# Mutating a nanobody against a Pirellulaceae hydrolase

The target is an alpha/beta fold hydrolase from Pirellulaceae, possibly a single domain of it.

Target sequence: MPAPSSHALILIHGLAAHWLIMSPLARRLQKQFGRVINWSYSSLWSGIERHGQQMAEQLQRLDDDPAVERIDLITHSMGGIIARLALAARLPAKMGRMVMLAPPNTGSHVARSLAPILGRICPPLMQLSDVERSFVASLPATTAVEIGIIAARHDLLVAEPRTHLSTEKEHIILPGMHSSLLWRKETAEQAAAFLASGRFRQNA

Starting nanobody (the binder), numbered sequentially rather than by an antibody scheme: QVQLQESGGGLVQAGGSLRLSCAASGSSGIFAGMGWYRQAPGKQREFVAISFPTGTFYAGSVKGRFTISRDNAKNTVYLQMNSLEPEDTAVYYCNVALRGKQYWGQGTQVTVSA

Modelled complex:
Amino acid sequence: MPAPSSHALILIHGLAAHWLIMSPLARRLQKQFGRVINWSYSSLWSGIERHGQQMAEQLQRLDDDPAVERIDLITHSMGGIIARLALAARLPAKMGRMVMLAPPNTGSHVARSLAPILGRICPPLMQLSDVERSFVASLPATTAVEIGIIAARHDLLVAEPRTHLSTEKEHIILPGMHSSLLWRKETAEQAAAFLASGRFRQNA
Amino acid sequence: QVQLQESGGGLVQAGGSLRLSCAASGSSGIFAGMGWYRQAPGKQREFVAISFPTGTFYAGSVKGRFTISRDNAKNTVYLQMNSLEPEDTAVYYCNVALRGKQYWGQGTQVTVSA
């Protein structure tokens, strides 16, 4: 691992979640990075494009910070969609790698089912729908960043096939459910390995 | 098959304005996102702006100067480019996505002279 004092790591939580859901992961990775930012945003009331713009601004601040040499990302669920937009708006010069945890990269059938009922008050539900003309179906390709994807084996909110990107470098499946994936020691270990080397750890 | 036709490019002096248009045909219904990318000589294609039904999203380099809009009845997206700079010189491509596949127009040249 490169020296942690100059590496920034941003964690991005998902829909209907609080940054605290990422805290165990942040704590497990704390010693490996000089700065761990457990990013907070209100996930329910604004469209994903607004969060994408806010994340792009955060990334730019880190890119401008002379104490930072490298920026890595770990995202959960909708947080991955936010990151894809932020990177499309402006790719930081110091951008390292991204690990996406349970991302709805081609949408969620649960979001499709709930959008007619709750979509007016929670715009991200419509945007995360897996219909063929959805917001996620329209997103720019993410080609400039090496991406590792970790899907949850028993994910009832985002089916494992929906987590794939055509531009992914590596994709693995770990035991767990959509949110409990975040709290597993192996998730932190695999994320750290991919951020460091561009590969997940092989298991025997 | 989806076909995209761009128009509105040209030569303009720095500080000037242009309006690009892109009409989509070959598919029924409204695309969720209709966007613009650009490619300068010797550089990779880069994102410029995209219009969603819920709002718009811009690359940092054009925010505040460019405005994207759409006319769903005509399946057409527009890019109003104000305060143009020589660095905006590029071929501008229209883009839509359908069923996970990206579709591109032929491109329209925009040249901004100093």

Every structure and binding outcome here is a prediction from computer modelling, not a measurement.

## 1. I30A, F52R, A59S and L98I

There is reason to expect that I30A, F52R, A59S and L98I together make binding far weaker than at the start. Originally, binder I30 (CDR1) and L98 (CDR3) meet target R133, while in CDR2, F52 rests against target F135 and S138 and A59 grazes target A89. The candidate cannot be placed reliably. Charged arginine may suit an aromatic contact poorly, but no mutation is isolated.

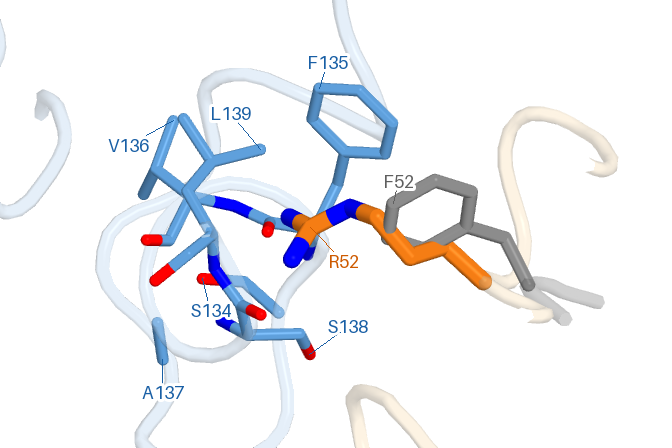
F52R laid onto the earlier pose near target F135 and S138, with the old side chain gray, the new one orange and target residues blue. Throughout, dashed lines are the polar contacts of just the one model drawn; the discussion ignores those that don't recur across predictions.

## 2. F57Y

The F57Y candidate is predicted to be a worse binder than the starting design. Binder F57, in CDR2, lies against the target's helical residues G52, Q53, L85 and A89. Tyrosine adds only a hydroxyl, yet the pose becomes uncertain, leaving no contacts to explain the loss.

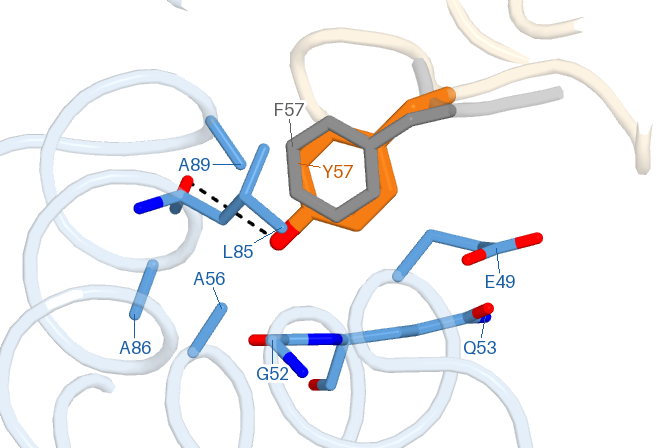
F57Y beside target G52, Q53, L85 and A89.

## 3. F52L and R99G

The binder bearing F52L and R99G is expected to stick about as well as the starting design, which stays the best so far. L52 only skims target F135 and S138, and CDR3 position 99 trades a salt bridge with target E132 for a backbone hydrogen bond. Binder F57 loses some contact, but new framework hydrogen bonds to target A141 and T143 may compensate.

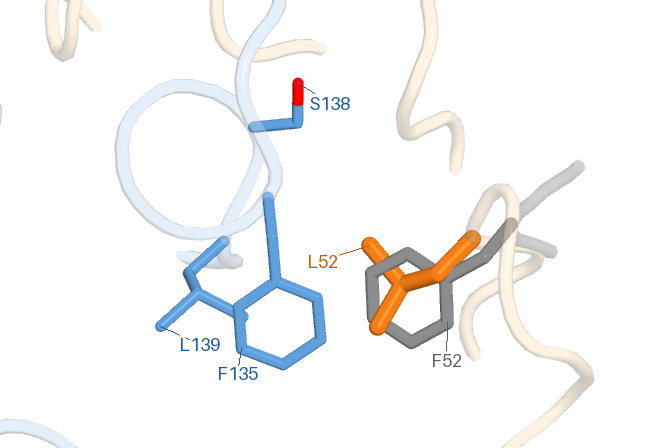
F52L near target F135 and S138, with the old binder laid onto the new pose.

## 4. A32Y

Under A32Y, predicted affinity holds steady, and the mutation is not kept. Binder A32, in CDR1, touches target R133 and S134. The tyrosine also reaches target F135, with no evident benefit here.

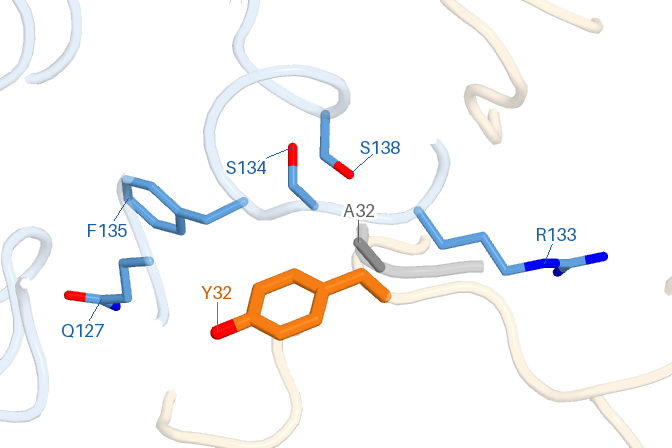
A32Y beside target R133, S134 and F135.

## 5. A32S and G33S

After A32S and G33S, computed affinity is reduced. These CDR1 positions had contacted target R133 and S134 and, through the G33 backbone, hydrogen-bonded to target S138. No dependable pose emerges. A side chain at 33 may crowd that spot, though either serine could be responsible.

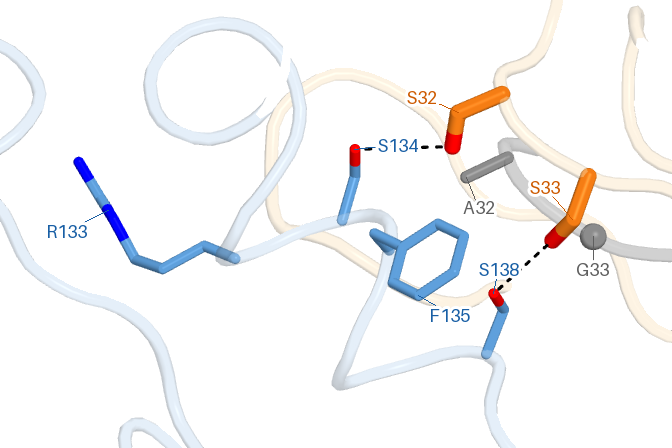
A32S and G33S near target R133, S134 and S138.

## 6. T56N and F57W

T56N with F57W is expected to make binding much weaker. In CDR2, T56 only brushes target E49, whereas F57 makes broad contact with the target's helices. Tryptophan may be too bulky there, but the pose is unresolved and the two effects cannot be separated.

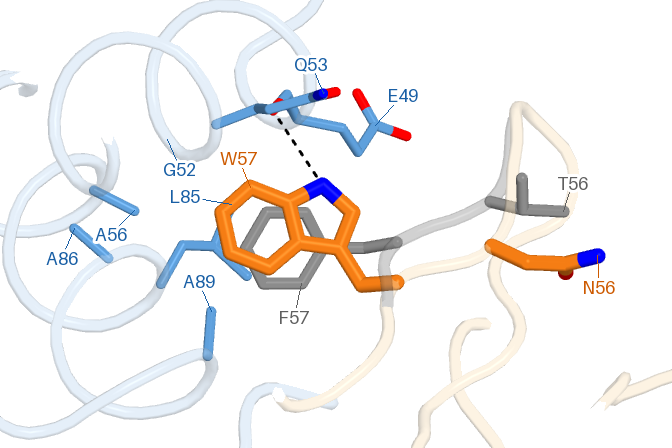
F57W and T56N near target E49, Q53, L85 and A89.

## 7. A32H and F57A

The A32H, F57A candidate is modelled as a far worse binder, with no trustworthy pose. Histidine replaces the alanine beside target R133, and alanine replaces the ring against target L85 and A89. Losing that nonpolar surface is a plausible cause, although histidine may contribute.

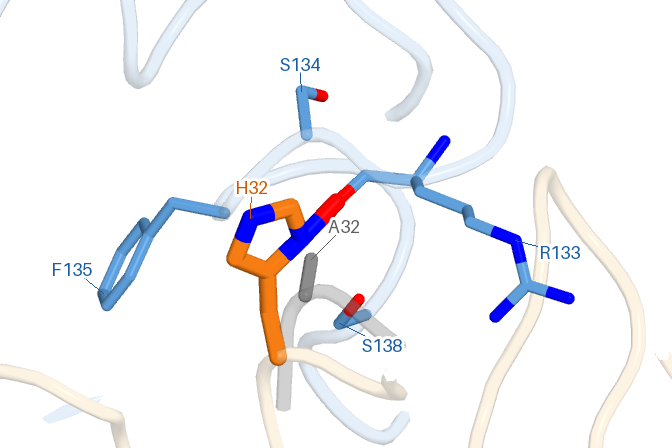
A32H beside target R133, S134 and F135.

## 8. G29Y and F57Y

The binder bearing G29Y and F57Y is predicted to stick far less well than the starting design. G29, in CDR1, had only a glancing contact with target R133. The loss exceeds that of F57Y alone, suggesting an added cost from tyrosine at 29, but the uncertain pose cannot show why.

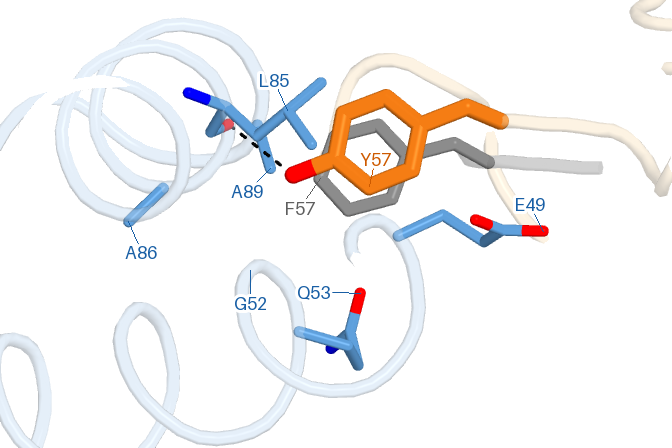
F57Y near target Q53, L85 and A89.

## 9. F57G and L98N

Under F57G and L98N, predicted affinity falls sharply. Both remove hydrophobic side chains, one from target L85 and A89 and the other from target R133. The binder no longer docks convincingly, and either loss could matter.

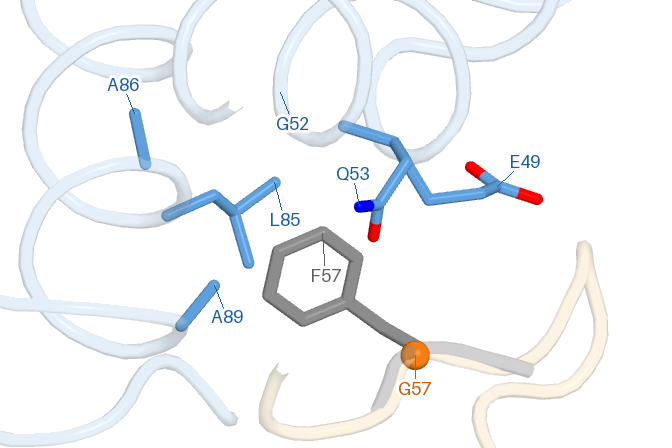
F57G laid onto the earlier pose near target Q53, L85 and A89.

## 10. F52W

After F52W, computed affinity improves, making this the best design so far. Tryptophan keeps the contact with target F135 and turns simple contact with target S138 into a hydrogen bond. Its indole offers both an aromatic face and an NH donor, which probably suits this pairing of phenylalanine and serine.

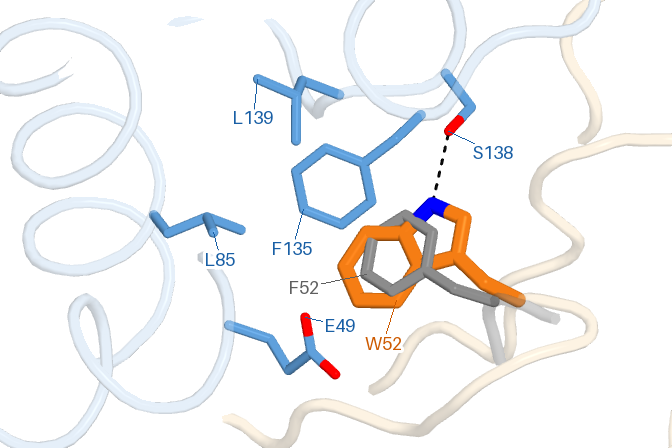
F52W beside target F135 and S138.

## 11. G29R and I50D

There is reason to expect that G29R and I50D make binding far weaker than in the F52W design. Binder G29 and I50 (CDR2) lightly touched target R133 and S138, respectively. Arginine brings like charges together, and aspartate may be costly to bury, but without a reliable pose both explanations are tentative.

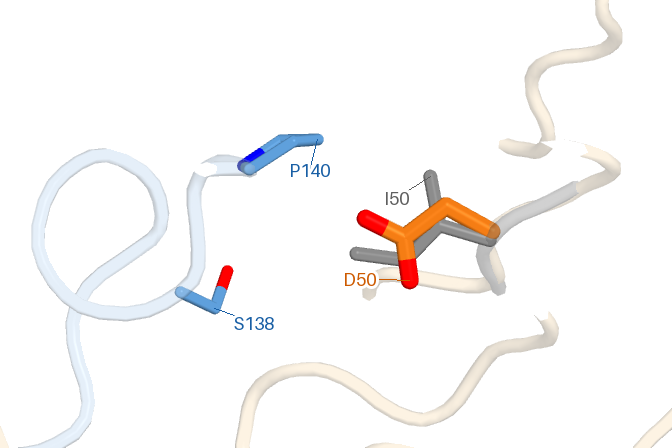
I50D laid onto the earlier pose near target S138 and P140.

## 12. A32Y

With W52 present, the A32Y candidate is predicted to be a better binder and becomes the best design so far. Where alanine met only target R133, tyrosine spans R133, S134 and F135, and binder W52 gains contact with target E49. The same mutation was neutral in candidate 4, so the two rings may reinforce each other around target F135.

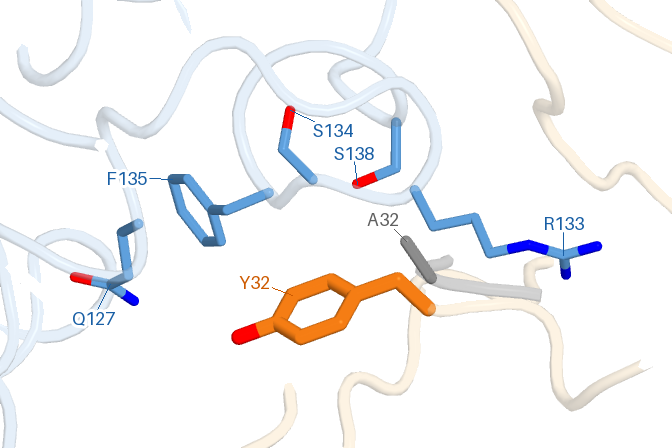
A32Y against target R133, S134 and F135.

## 13. G33L

The binder bearing G33L is expected to stick less well than the best design so far. Glycine just grazed target S138, while leucine presses against target F135, S138 and L139. However, binder W52 loses its hydrogen bond to target S138, and binder I50 and F47 lose contacts too. The added bulk seems to displace useful neighbours.

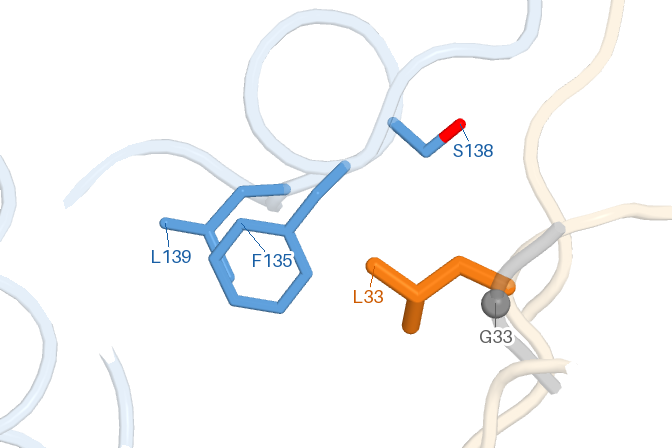
G33L beside target F135, S138 and L139.

## 14. L98I

Under L98I, modelled affinity goes down. The side chain leaves target R133 for E132. Losing the R133 contact may be the cost, even though binder R99 also moves away from that like charge.

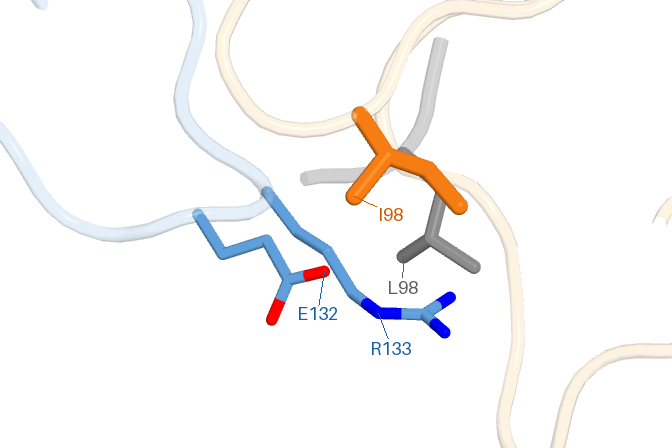
L98I near target E132 and R133.

## 15. I30L, F57Y, A59L and L98I

After I30L, F57Y, A59L and L98I, predicted affinity improves, and all four are carried forward. Binder Y57 gives up target G52 but hydrogen-bonds to the backbone of target L85. I98 now touches both target E132 and R133. L30 retains the backbone bond to target R133, and L59 remains peripheral. Binder Y37 and R99 gain bonds to the backbones of target A141 and E132.

F57Y and L98I each scored as losses alone, so their surroundings appear to matter. This candidate cannot apportion the credit.

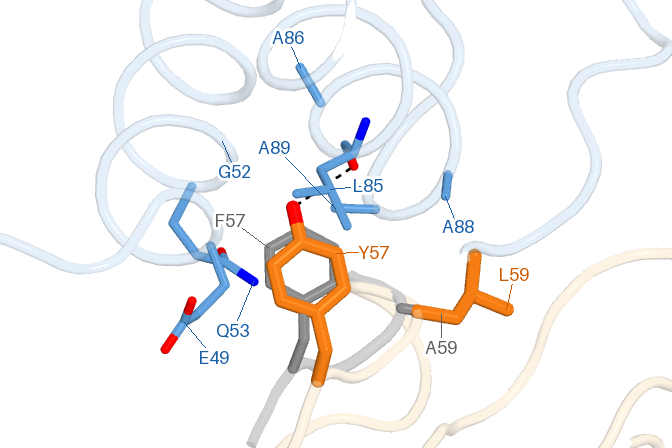
F57Y and A59L near target L85, A88 and A89.

## 16. G29R

G29R is expected to make binding neither stronger nor weaker, and is not kept. Arginine preserves the backbone hydrogen bond to target R133 and adds side-chain contact, perhaps offset by charge repulsion. This tolerance points toward I50D as the problem in candidate 11, although the backgrounds differ.

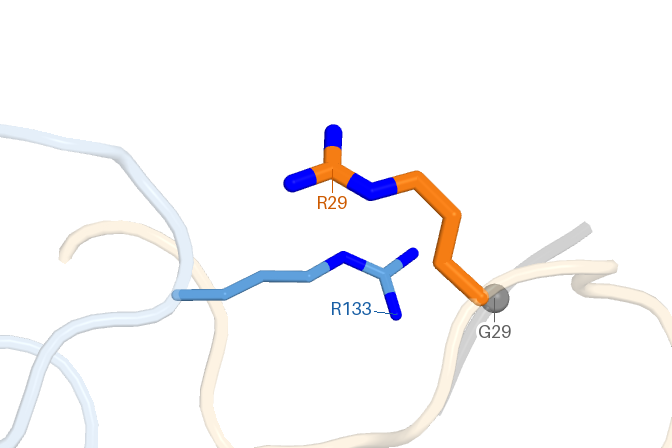
G29R beside target R133.

## 17. Y57F

The Y57F candidate is predicted to be a worse binder than the best design so far. Phenylalanine regains target G52 but loses the hydrogen bond to target L85, and bonds to the backbones of target A137, L139 and A141 also disappear. This reversal isolates the hydroxyl: it is favored in this background, unlike in candidate 2, perhaps because the ring is now positioned to use it.

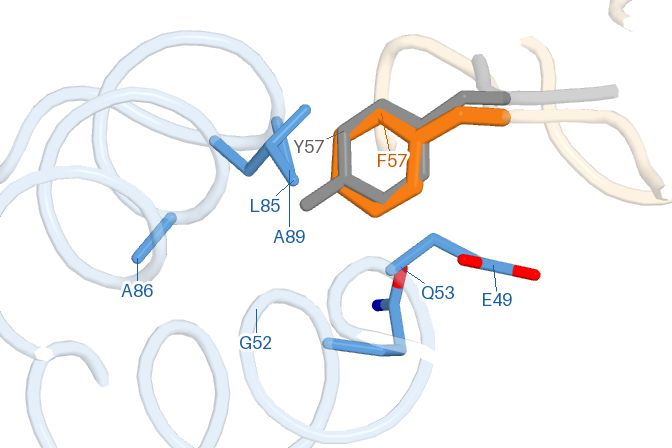
Y57F near target G52, L85 and A89.

## 18. R99G and G100K

The binder bearing R99G and G100K is predicted to stick better than the best design so far, and both CDR3 mutations are kept. G99 retains the backbone bond to target E132, losing the salt bridge but also a close approach to positively charged target R162. K100 merely brushes target T106, giving up glycine's backbone bond to target A137. Relief of repulsion may help, but the contacts, mostly lost, do not clearly explain the gain.

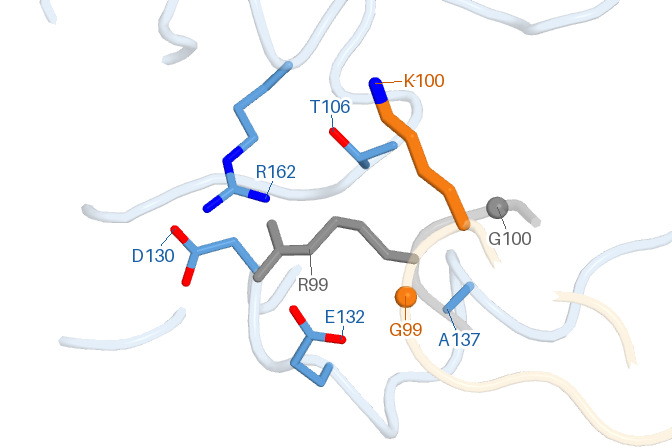
R99G and G100K near target T106, E132, A137 and R162.

## What this target wants from a binder

Candidate 18 is the best overall, with a confidently modelled interface and far stronger predicted binding than the start. It carries I30L, A32Y, F52W, F57Y, A59L, L98I, R99G and G100K.

Final sequence: QVQLQESGGGLVQAGGSLRLSCAASGSSGLFYGMGWYRQAPGKQREFVAISWPTGTYYLGSVKGRFTISRDNAKNTVYLQMNSLEPEDTAVYYCNVAIGKKQYWGQGTQVTVSA

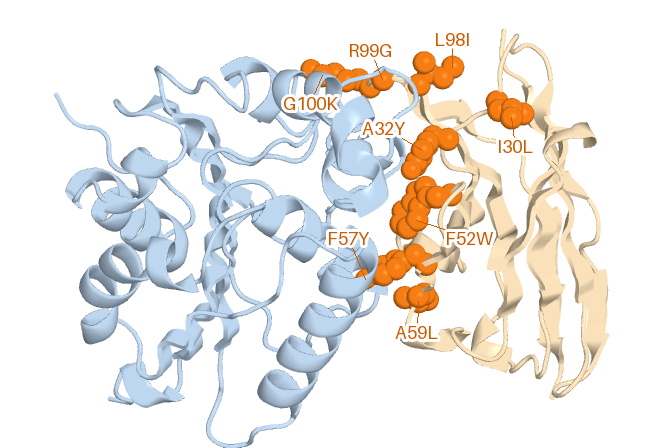
The final complex, with the target pale blue, the binder pale orange and the side chains that differ from the start as orange spheres.

The predictions favor three aromatic binder residues. Tryptophan at 52 covers target F135 and hydrogen-bonds to target S138. Tyrosine at 32, helpful once W52 is present, spans target R133 to F135. Position 57 needs a phenylalanine-sized ring against target Q53, L85 and A89, with tyrosine preferred in the later background, where it bonds to the L85 backbone.

Around these, the models favor holding target R133 with binder S27, the backbones of 29 and 30, and an aliphatic side chain at 98. The binder's backbone at 99 pairs with target E132, where a salt bridge appears dispensable. Binder I50 meets target S138, framework Y37 and F47 cover target P140, and binder G60 bonds to target A89.

The predictions argue against enlarging binder G33. Less certainly, because these came in combinations, they disfavor arginine at 52, aspartate at 50, tyrosine at 29, and tiny residues or tryptophan at 57. Extra contact alone does not ensure a predicted gain, and a mutation's value can change with its neighbours.